The target is a bacterial cytidylate kinase, an enzyme that phosphorylates CMP and dCMP. The site on it is a mostly helical surface with adjoining loops, where many acidic side chains lie among lysines and hydrophobic patches. The binder is an antibody Fv, made of heavy and light variable domains.

Target sequence: MSTNTIITIERQYGSGGHLIGEKLAESLGIPFYDSELIKVAAKESGICEEIFESFDEKPTTSFLYSLVMDPYSLGYNSNSFDLPLNHKVFLAAFDTIKELASKGPCVFVGRCADYALEDFDNCISVYVHAPFEDRIKRIENEYGIPNGKSKEMLMKKDKQRSSYYNYYSSNKWGDAKSYDLCLNSSYLGIDGSVDLIKKVIAMKESEK

Starting design: VH: EVTLKESGPALVKPTQTLTLTCTFSGFSLRAALSYIGWIRQPPGKALEWLANIESRRLKFYNPSLKNRLTISKDTSKNQVVLTMTNMDPVDTATYYCARVRSDSFDVWGQGTMVTVSS VL: DIQMTQSPSSLSASVGDRVTITCLASEDIYKYLAWYQQKPGKAPKLLIYAASKLQSGVPSRFSGSGSGTDYTLTISSLQPEDFATYYCQQSHPFPWTFGGGTKVEIK

Here is the predicted structure of the unmutated complex.
């Protein structure tokens, strides 16, 4: 199937949204970008270098990539989002997503990609959720998280994603009104969810 | 070639609202690393930064003019609009829009002179 | 807010002279500094960004240097077309602020 649509995926931790994004991109024959791949693209494109070019307290490449991947990994919280370094870290991801999207159709998972692509008229934003118990099972069985820590990790990751998204997008993470499509990955399973998104893409492209 | 042009009224009465439009070509707001800002210059005086827009929600304003400035964009028209309320004779200036790149204003419009008087 | 103090406010120089303009920030601005040239009746033109990087199309006689709070624009050999007012501008953090300007007059 040939497409000209960009797909952005936000997701609850353990919902399988990342796997849905990967399989969707593979099925459509288009690039896939998660936080790690966005980080690599930021370095290779020179965007990160340009944004941090004059920063006198130049962080190491490793440190910059940690901030782009997860701004909370250094002990930051929602009250520290307005620090100048955090703004530049956000822009590194923001502008990298825009540059990648300008090269053609692709799938993005996370990093407020739907917000970063607000000026694009060929995007479909998707939110993937699943019942709490299904998410716990995925975390324990597929991510290798010990049973005694799975609930804590789930709540921590969801809170981090929610705080990041709400702060930068000024939308509400997980609210149906924030996205073009919300789906429960347990309803049709991973492959069924991919097929559903492909049908939505086909319907939107045929309207034009 | 990147170009920008300011448009709006040349004369505004005190207390009125000024609306200026920046129309640009040669780049799109979809492009990475390119944003729009506004700067003014009173006759014979230094440049003063007014506002930048990075996204529909990431907007930055000069706090000395707080509550008076609003910046917005229309990506399909390649336009950015600046609104400034409660104009006063001290706001008489040439108003510029410019492209922001590398934290600098790398391309400027020609400017539009706005006079505030009764 | 970061105050930018330019000196001198004006100067006169002959063609061929080396001209130096300084800009002092009230706090460290981490080399987030630009220099602009403005001729009478015209919009400003970017010369230098990131303290020392020459903008495309700008003659190599213009150079920028500095770090921390102290920044300098140098014109290595002044030309007749360099008659203008020069402004520095910091971009770290918001609000962005300009210096008061330096008027360069050719003798």
């Amino acid at each position: 199937m040939s497409t000209n649509t960009i797909i952005t995926i936000e997701r609850q931790y353990g919902s399988g949204g990342h796997l849905i994004g990967e399989k969707l991109a593979e099925s459509l024959g288009i690039p896939f970008y998660d936080s790690e791949l966005i980080k690599v693209a930021a370095k290779e494109s020179g965007i990160c270098e340009e944004i941090f070019e004059s920063f006198d307290e130049k962080p190491t490449t490793s440190f910059l990539y940690s901030l782009v991947m997860d701004p909370y990994s250094l002990g930051y919280n929602s009250n520290s989002f307005d620090l100048p370094l955090n703004h530049k870290v956000f822009l590194a991801a923001f502008d990298t997503i825009k540059e990648l999207a300008s090269k053609g159709p692709c799938v993005f998972v996370g990093r407020c990609a739907d917000y970063a692509l607000e000026d694009f008229d060929n995007c479909i934003s998707v939110y993937v959720h699943a019942p709490f118990e299904d998410r716990i099972k995925r975390i324990e069985n597929e991510y290798g998280i010990p049973n005694g820590k799975s609930k804590e990790m789930l709540m921590k990751k969801d809170k981090q994603r929610s705080s990041y998204y709400n702060y930068y997008s000024s939308n509400k993470w997980g609210d149906a009104k924030s996205y073009d499509l919300c789906l429960n990955s347990s309803y049709l399973g991973i492959d069924g969810s991919v097929d559903l998104i492909k049908k939505v893409i086909a319907m939107k492209e045929s309207e034009k | 070639e990147v170009t920008l042009k300011e448009s709006g009224p040349a004369l505004v009465k005190p207390t009125q609202t000024l609306t200026l439009t920046c129309t640009f070509s040669g780049f799109s707001l979809r492009a990475a690393l390119s944003y729009i800002g506004w700067i003014r210059q009173p006759p014979g005086k230094a440049l003063e930064w007014l506002a930048n827009i990075e996204s529909r929600r990431l907007k930055f304003y000069n706090p000395s003019l707080k509550n008076r400035l609003t910046i917005s964009k229309d990506t399909s028209k390649n336009q950015v609009v600046l609104t400034m309320t409660n104009m006063d004779p001290v706001d008489t200036a040439t108003y510029y829009c410019a492209r922001v790149r590398s934290d600098s204003f790398d391309v400027w419009g020609q400017g539009t002179m706005v006079t505030v008087s009764s | 807010d970061i105050q930018m103090t330019q000196s001198p406010s004006s100067l006169s120089a002959s063609v061929g002279d080396r001209v130096t303009i300084t800009c002092l920030a009230s706090e460290d601005i981490y080399k987030y500094l630009a220099w602009y040239q403005q001729k009478p009746g015209k919009a400003p033109k970017l010369l230098i960004y990131a303290a020392s990087k020459l903008q495309s199309g700008v003659p190599s006689r213009f150079s920028g240097s500095g770090s921390g709070t102290d920044y300098t624009l140098t014109i290595s050999s002044l030309q007749p077309e360099d008659f203008a007012t020069y402004y520095c501008q910091q971009s770290h953090p918001f609000p962005w602020t300009f210096g008061g300007g330096t008027k360069v007059e050719i003798k």

Residues are numbered sequentially along each chain as shown, not by an antibody scheme. All structures and binding effects described here are inferred by computation, not observed in experiments. Each trial makes one or two replacements in the template, the best design so far, which at first is the starting design.

Problem 1. How does heavy Arg30Lys alter the interaction with the target?

Solution. The predicted interaction is diminished, and the template stays. In CDR-H1, heavy Arg30 hydrogen-bonds to the backbone of target Asp119 and rests against that residue and Phe120. The variant cannot be placed reliably, but lysine keeps the positive charge, so arginine's reach or its flat, hydrogen-bonding guanidinium group probably matters.

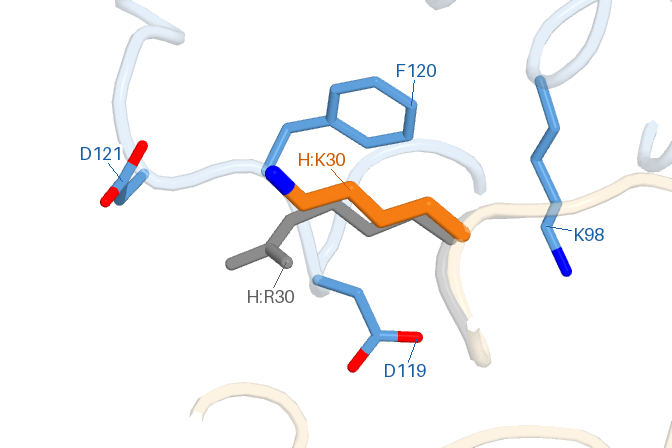
Heavy Arg30Lys, with the old side chain gray, the new one orange, and target Lys98, Asp119, Phe120 and Asp121 blue. Each close-up shows one of several predicted models, with close polar atoms joined by dashes; some don't hold up in repeat predictions, and the text doesn't count them.

Problem 2. Where does heavy Glu54Tyr/Arg101Tyr stand relative to the template?

Solution. It is far behind in predicted binding and is dropped. Heavy Glu54, in CDR-H2, hydrogen-bonds to target His87 and touches Leu91, while heavy Arg101, in CDR-H3, forms a salt bridge with target Glu50. Both charged groups give way to neutral rings whose contacts are uncertain, and this trial alone cannot divide the blame.

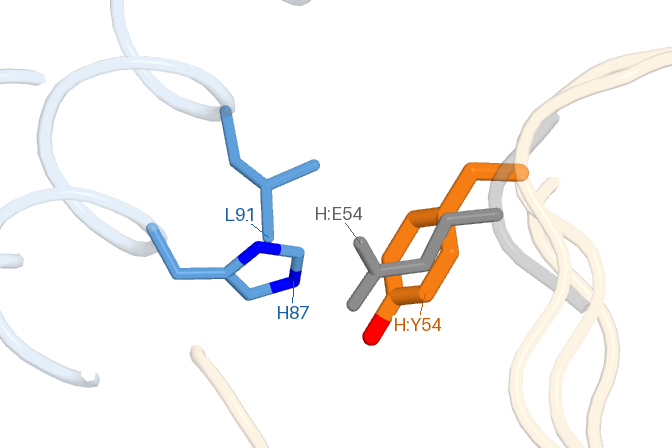
Heavy Glu54Tyr beside target His87 and Leu91.

Problem 3. Is heavy Ala32His good or bad news for binding?

Solution. It is very bad news, as predicted binding falls sharply, so alanine stays. Heavy Ala32, in CDR-H1, sits against target Asp95 and Glu99, one helical turn apart. No dependable structure emerges for the variant, but an imidazole ring may not fit where a methyl group meets the helix.

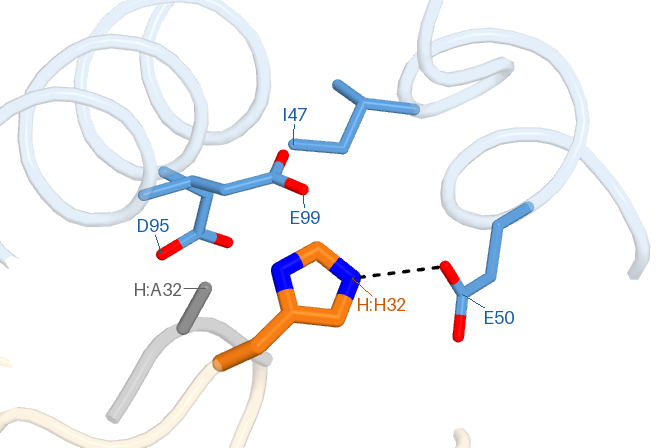
Heavy Ala32His with target Ile47, Glu50, Asp95 and Glu99.

Problem 4. Is heavy Arg57Trp/light Asp28His affinity-enhancing, affinity-reducing or neutral?

Solution. It is predicted to be strongly affinity-reducing, and neither replacement is kept. Heavy Arg57, in CDR-H2, lies against target Ser169 and Ser170. Light Asp28, in CDR-L1, is near the like-charged target Asp56. Removing that repulsion might seem helpful, but any benefit is outweighed. With the new contacts unresolved, either replacement could be responsible.

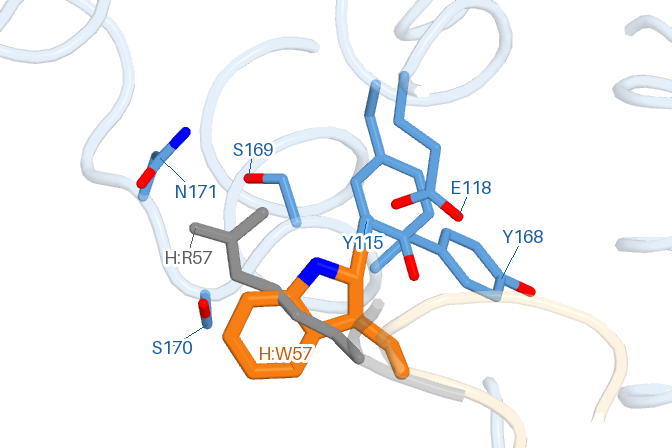
Heavy Arg57Trp near target Tyr115, Glu118, Ser169 and Ser170.

Problem 5. Is the binder improved by light Ala50Val?

Solution. It appears not: predicted binding is about the same, and the template is unchanged. At this CDR-L2 position, valine touches target Ser54 just as alanine does. Light Lys31 meanwhile loses its backbone hydrogen bond and packing with that serine. The extra bulk seems tolerated but finds no new partner.

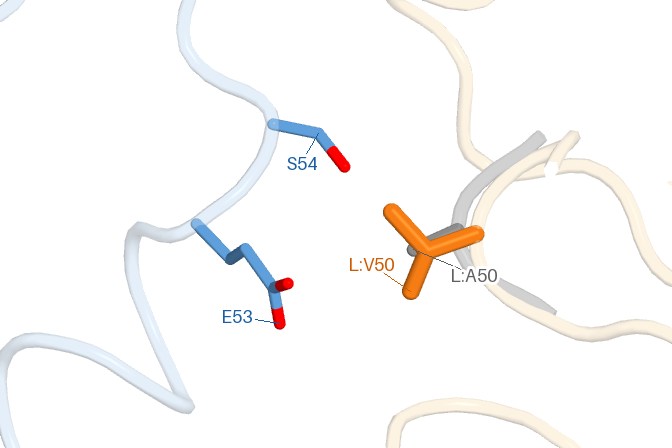
Light Ala50Val next to target Glu53 and Ser54.

Problem 6. What does heavy Arg57Ile do to the interaction?

Solution. It weakens the modelled interaction, so arginine is retained. Target Ser169 and Ser170 offer heavy Arg57 a polar surface, which plausibly suits a long, flexible, polar side chain better than a hydrophobic one. Isoleucine's placement is uncertain, although this reading also fits the tryptophan variant of trial 4.

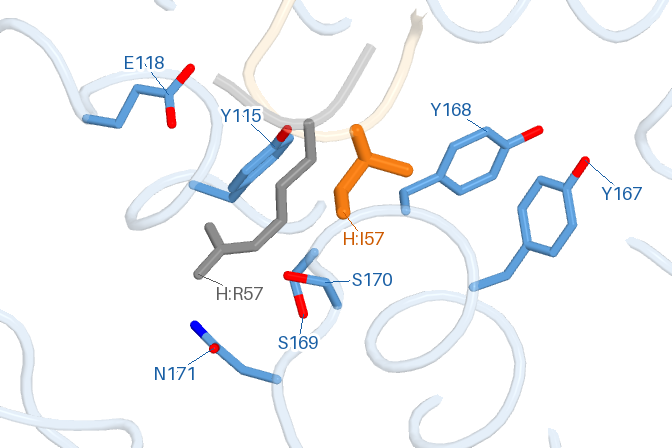
Heavy Arg57Ile with target Tyr115, Glu118 and the stretch from Tyr167 to Asn171.

Problem 7. How does heavy Arg30His rank against the template?

Solution. It ranks far behind in computed binding and is set aside. Histidine is shorter than arginine and mostly uncharged, so it probably cannot reproduce the hydrogen bond to the target Asp119 backbone or the packing against Phe120. The model is too uncertain to show what it does instead.

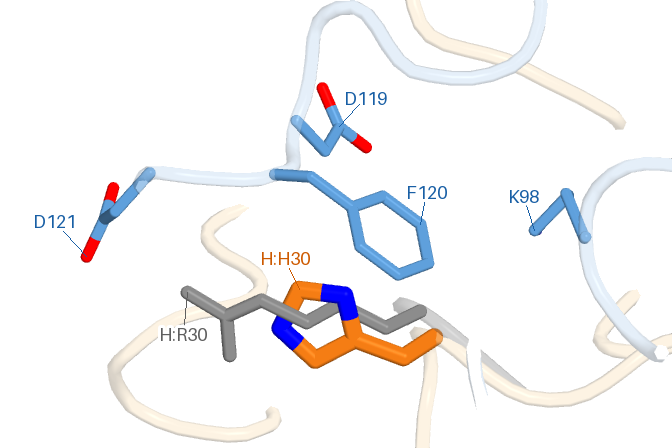
Heavy Arg30His among target Lys98, Asp119, Phe120 and Asp121.

Problem 8. What kind of news is heavy Arg30Ser for binding?

Solution. It is bad news: predicted binding suffers, and the template stands. Serine is likely too short to reach target Asp119 and Phe120, though no trustworthy structure confirms this. Lysine, histidine and serine all fall behind, suggesting that this acidic loop favors arginine's combination of length, charge and hydrogen-bond donors.

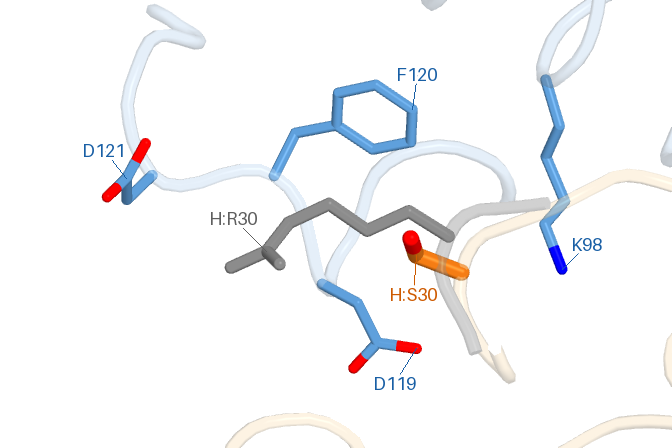
Heavy Arg30Ser with target Lys98, Asp119, Phe120 and Asp121.

Problem 9. How is the effect of heavy Phe60Ile on affinity best classified?

Solution. It is affinity-reducing in the prediction, so phenylalanine remains. Heavy Phe60, in CDR-H2, leans on target His87. Isoleucine is also hydrophobic, but its branched shape may be a poor substitute for a flat ring against the imidazole. Its own contacts cannot be assigned.

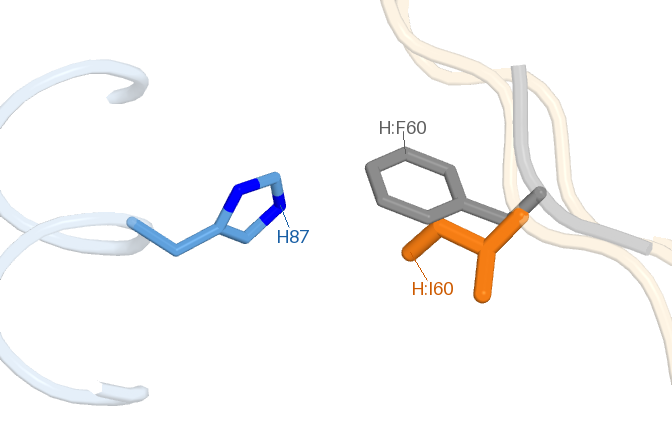
Heavy Phe60Ile beside target His87.

Problem 10. Does heavy Ala31Val make a better binder?

Solution. It appears not; predicted binding worsens greatly, and the replacement is discarded. Heavy Ala31 hydrogen-bonds to target Lys98 through its backbone, which valine could also do, so the contacts do not explain the loss. A beta-branched side chain might distort CDR-H1, but there is no reliable structure to check this against.

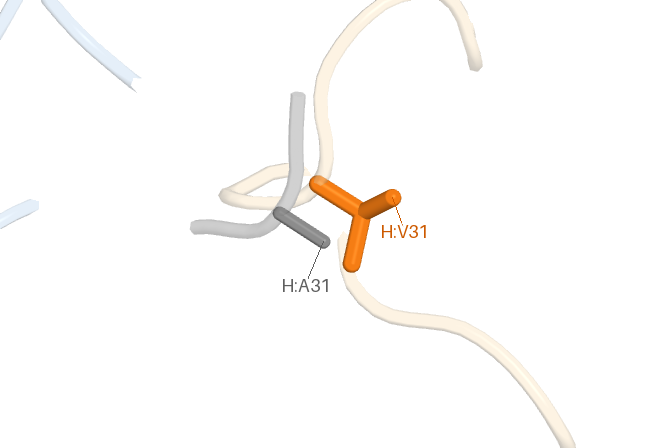
Heavy Ala31Val, with no target residue close enough to be drawn.

Problem 11. How does the interaction respond to heavy Tyr35Leu?

Solution. The computed interaction is greatly diminished, and tyrosine is kept. Heavy Tyr35, in CDR-H1, hydrogen-bonds to target Asp95, which heavy Ala32 and Leu33 also contact. Wherever leucine settles, its side chain cannot make that bond, and it may leave a partly buried carboxylate short of a partner.

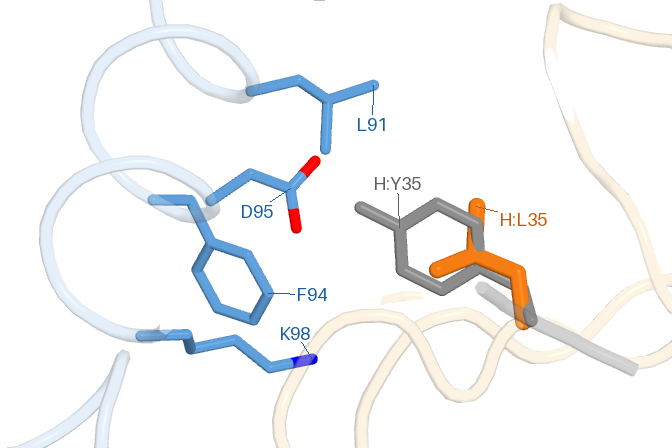
Heavy Tyr35Leu laid onto the template's pose, with target Leu91, Phe94, Asp95 and Lys98.

Problem 12. Where does heavy Glu54Tyr alone stand against the template?

Solution. It trails far behind in predicted binding and is not adopted. The variant's geometry is unclear, but a bulky neutral ring probably disrupts the close fit that lets glutamate hydrogen-bond to target His87 while touching Leu91. This replacement is enough by itself to produce a large loss like that of trial 2.

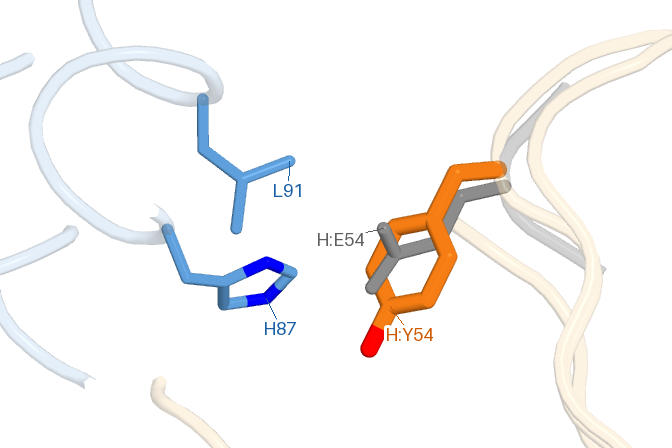
Heavy Glu54Tyr with target His87 and Leu91.

Problem 13. Is heavy Leu58Arg welcome or unwelcome news for binding?

Solution. It is unwelcome, since modelled binding drops, and the template stays. Heavy Leu58, in CDR-H2, contacts target Phe90. Arginine cannot be located with confidence, but such a long, charged side chain may be hard to accommodate beside that aromatic residue.

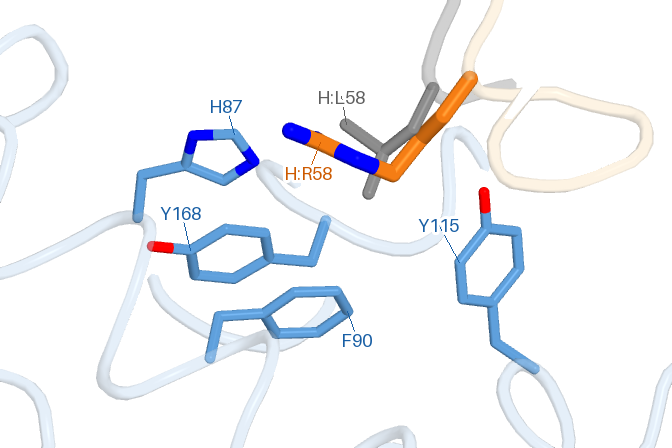
Heavy Leu58Arg near target His87, Phe90, Tyr115 and Tyr168.

Problem 14. Does heavy Arg101Tyr alone count as affinity-enhancing, affinity-reducing or neutral?

Solution. It is computed to be affinity-reducing and is left out. Tyrosine cannot form arginine's salt bridge with target Glu50, a plausible cause, although its new surroundings are unresolved. Each replacement from trial 2 is therefore unfavorable alone, with heavy Glu54Tyr the more costly.

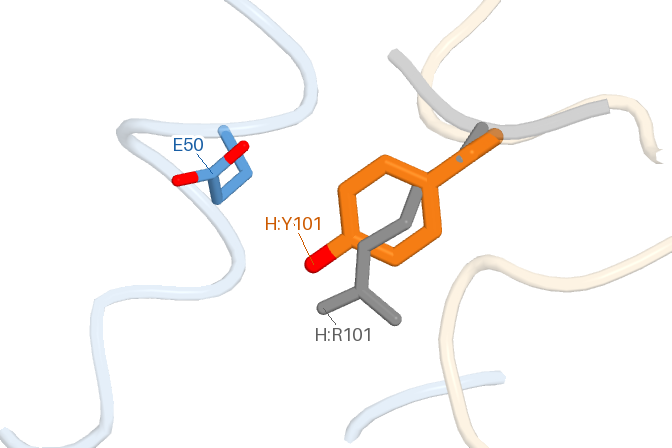
Heavy Arg101Tyr beside target Glu50.

Problem 15. Is the binder improved by light Tyr32Phe?

Solution. It appears so: predicted binding rises, and this variant becomes the template. In CDR-L1, tyrosine touches target Ser54, Phe55 and Lys88, while phenylalanine keeps only Ser54 and Lys88. Elsewhere, light Phe94 gains contact with target His87. However, heavy Leu33 parts from target Ile47, heavy Ser55 from target Phe94, and heavy Arg101 from its salt bridge with target Glu50.

These contacts do not readily explain the gain. The tyrosine hydroxyl has no hydrogen bond to the target, so removing it may spare the cost of stripping water from an unpaired polar group.

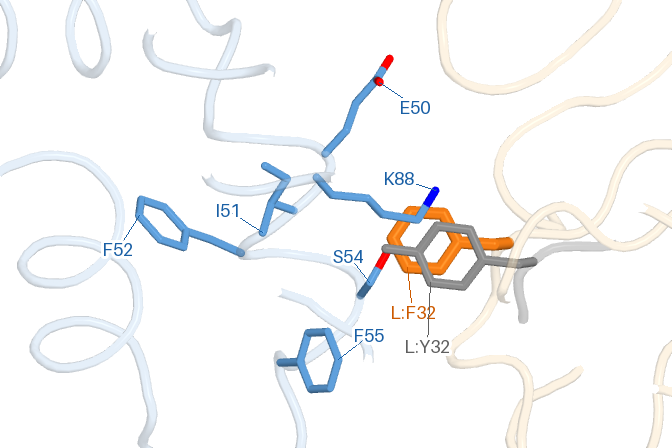
Light Tyr32Phe with target Ile51, Ser54, Phe55 and Lys88.

Problem 16. How does heavy Leu58Ser alter the interaction?

Solution. The predicted interaction is enhanced, and the replacement joins light Tyr32Phe in the template. Leucine's contact with target Phe90 gives way to a hydrogen bond from the backbone of heavy Ser58 to target Tyr115, while light Phe94 loses contact with target His87.

Because the new bond uses the backbone, serine may help mainly by being small and letting the loop settle differently. That would also fit the loss with the larger arginine in trial 13.

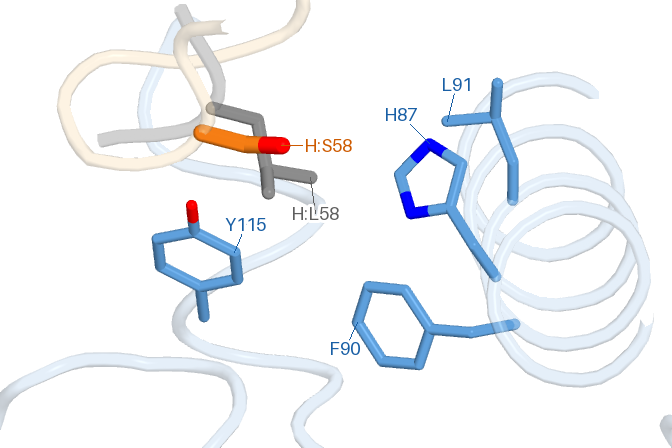
Heavy Leu58Ser near target His87, Phe90, Leu91 and Tyr115.

Problem 17. Where does heavy Leu33Arg/light His92Phe stand relative to the template?

Solution. It is ahead in predicted binding, and both replacements are kept. In CDR-H1, heavy Arg33 preserves leucine's packing and backbone hydrogen bond with target Asp95, and adds contact with target Ile47 and a salt bridge to Glu50. In CDR-L3, light His92 touches only target Pro84, whereas phenylalanine also reaches target Phe55 and Lys88. Light Lys31 gains packing against target Ser54 as well.

Arginine supplies a positive partner for the glutamate that heavy Arg101 releases in trial 15, and phenylalanine offers a nonpolar ring to a largely hydrophobic patch. Both are plausible contributors, but neither is tested alone, so the credit belongs to the pair.

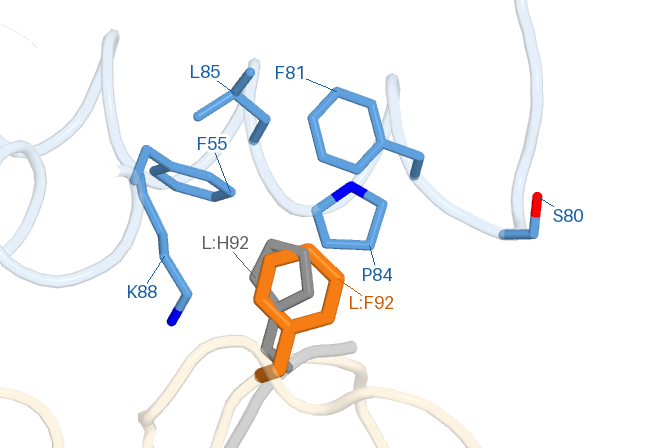
Light His92Phe with target Phe55, Pro84, Leu85 and Lys88.

The best design overall carries heavy Leu33Arg/Leu58Ser and light Tyr32Phe/His92Phe. It ranks far above the starting design in predicted binding, and its interface is modelled with moderate confidence.

Final design: VH: EVTLKESGPALVKPTQTLTLTCTFSGFSLRAARSYIGWIRQPPGKALEWLANIESRRSKFYNPSLKNRLTISKDTSKNQVVLTMTNMDPVDTATYYCARVRSDSFDVWGQGTMVTVSS VL: DIQMTQSPSSLSASVGDRVTITCLASEDIYKFLAWYQQKPGKAPKLLIYAASKLQSGVPSRFSGSGSGTDYTLTISSLQPEDFATYYCQQSFPFPWTFGGGTKVEIK

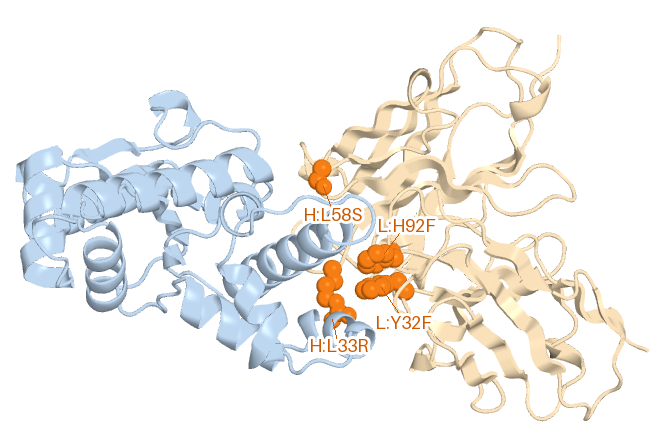
The whole final complex, with the target pale blue, the binder pale orange and the side chains that differ from the start as orange spheres.

What, then, does this target want from a binder? The predictions favor an interface anchored by CDR-H1 and CDR-H2. In CDR-H1, they prefer arginine at heavy 30 for the acidic target loop from Asp119 to Asp121, small residues at heavy 31 and 32 along the helix bearing target Lys98, and a hydrogen-bonding tyrosine at heavy 35 for target Asp95. In CDR-H2, they prefer glutamate at heavy 54 and an aromatic ring at heavy 60 around target His87, with arginine at heavy 57. Serine is favored at heavy 58, although its backbone bond does not persist in the final model.

Charges are matched across the rest of the modelled interface. Heavy Arg33 meets target Glu50 and, among untested positions, heavy Lys73 meets target Glu118 and Asp119, heavy Asp103 meets target Lys88, and light Lys53 meets target Glu53. Around target Lys88, the predictions favor phenylalanine at light 32 and light 92, the latter supported only together with heavy Arg33.

They disfavor added bulk at heavy 31, 32 and 54, a long charged side chain at heavy 58, and aliphatic substitutes for the rings at heavy 35 and 60. They also count against giving up the arginines at heavy 30, 57 and 101, and at heavy 30 even the similarly charged lysine falls short.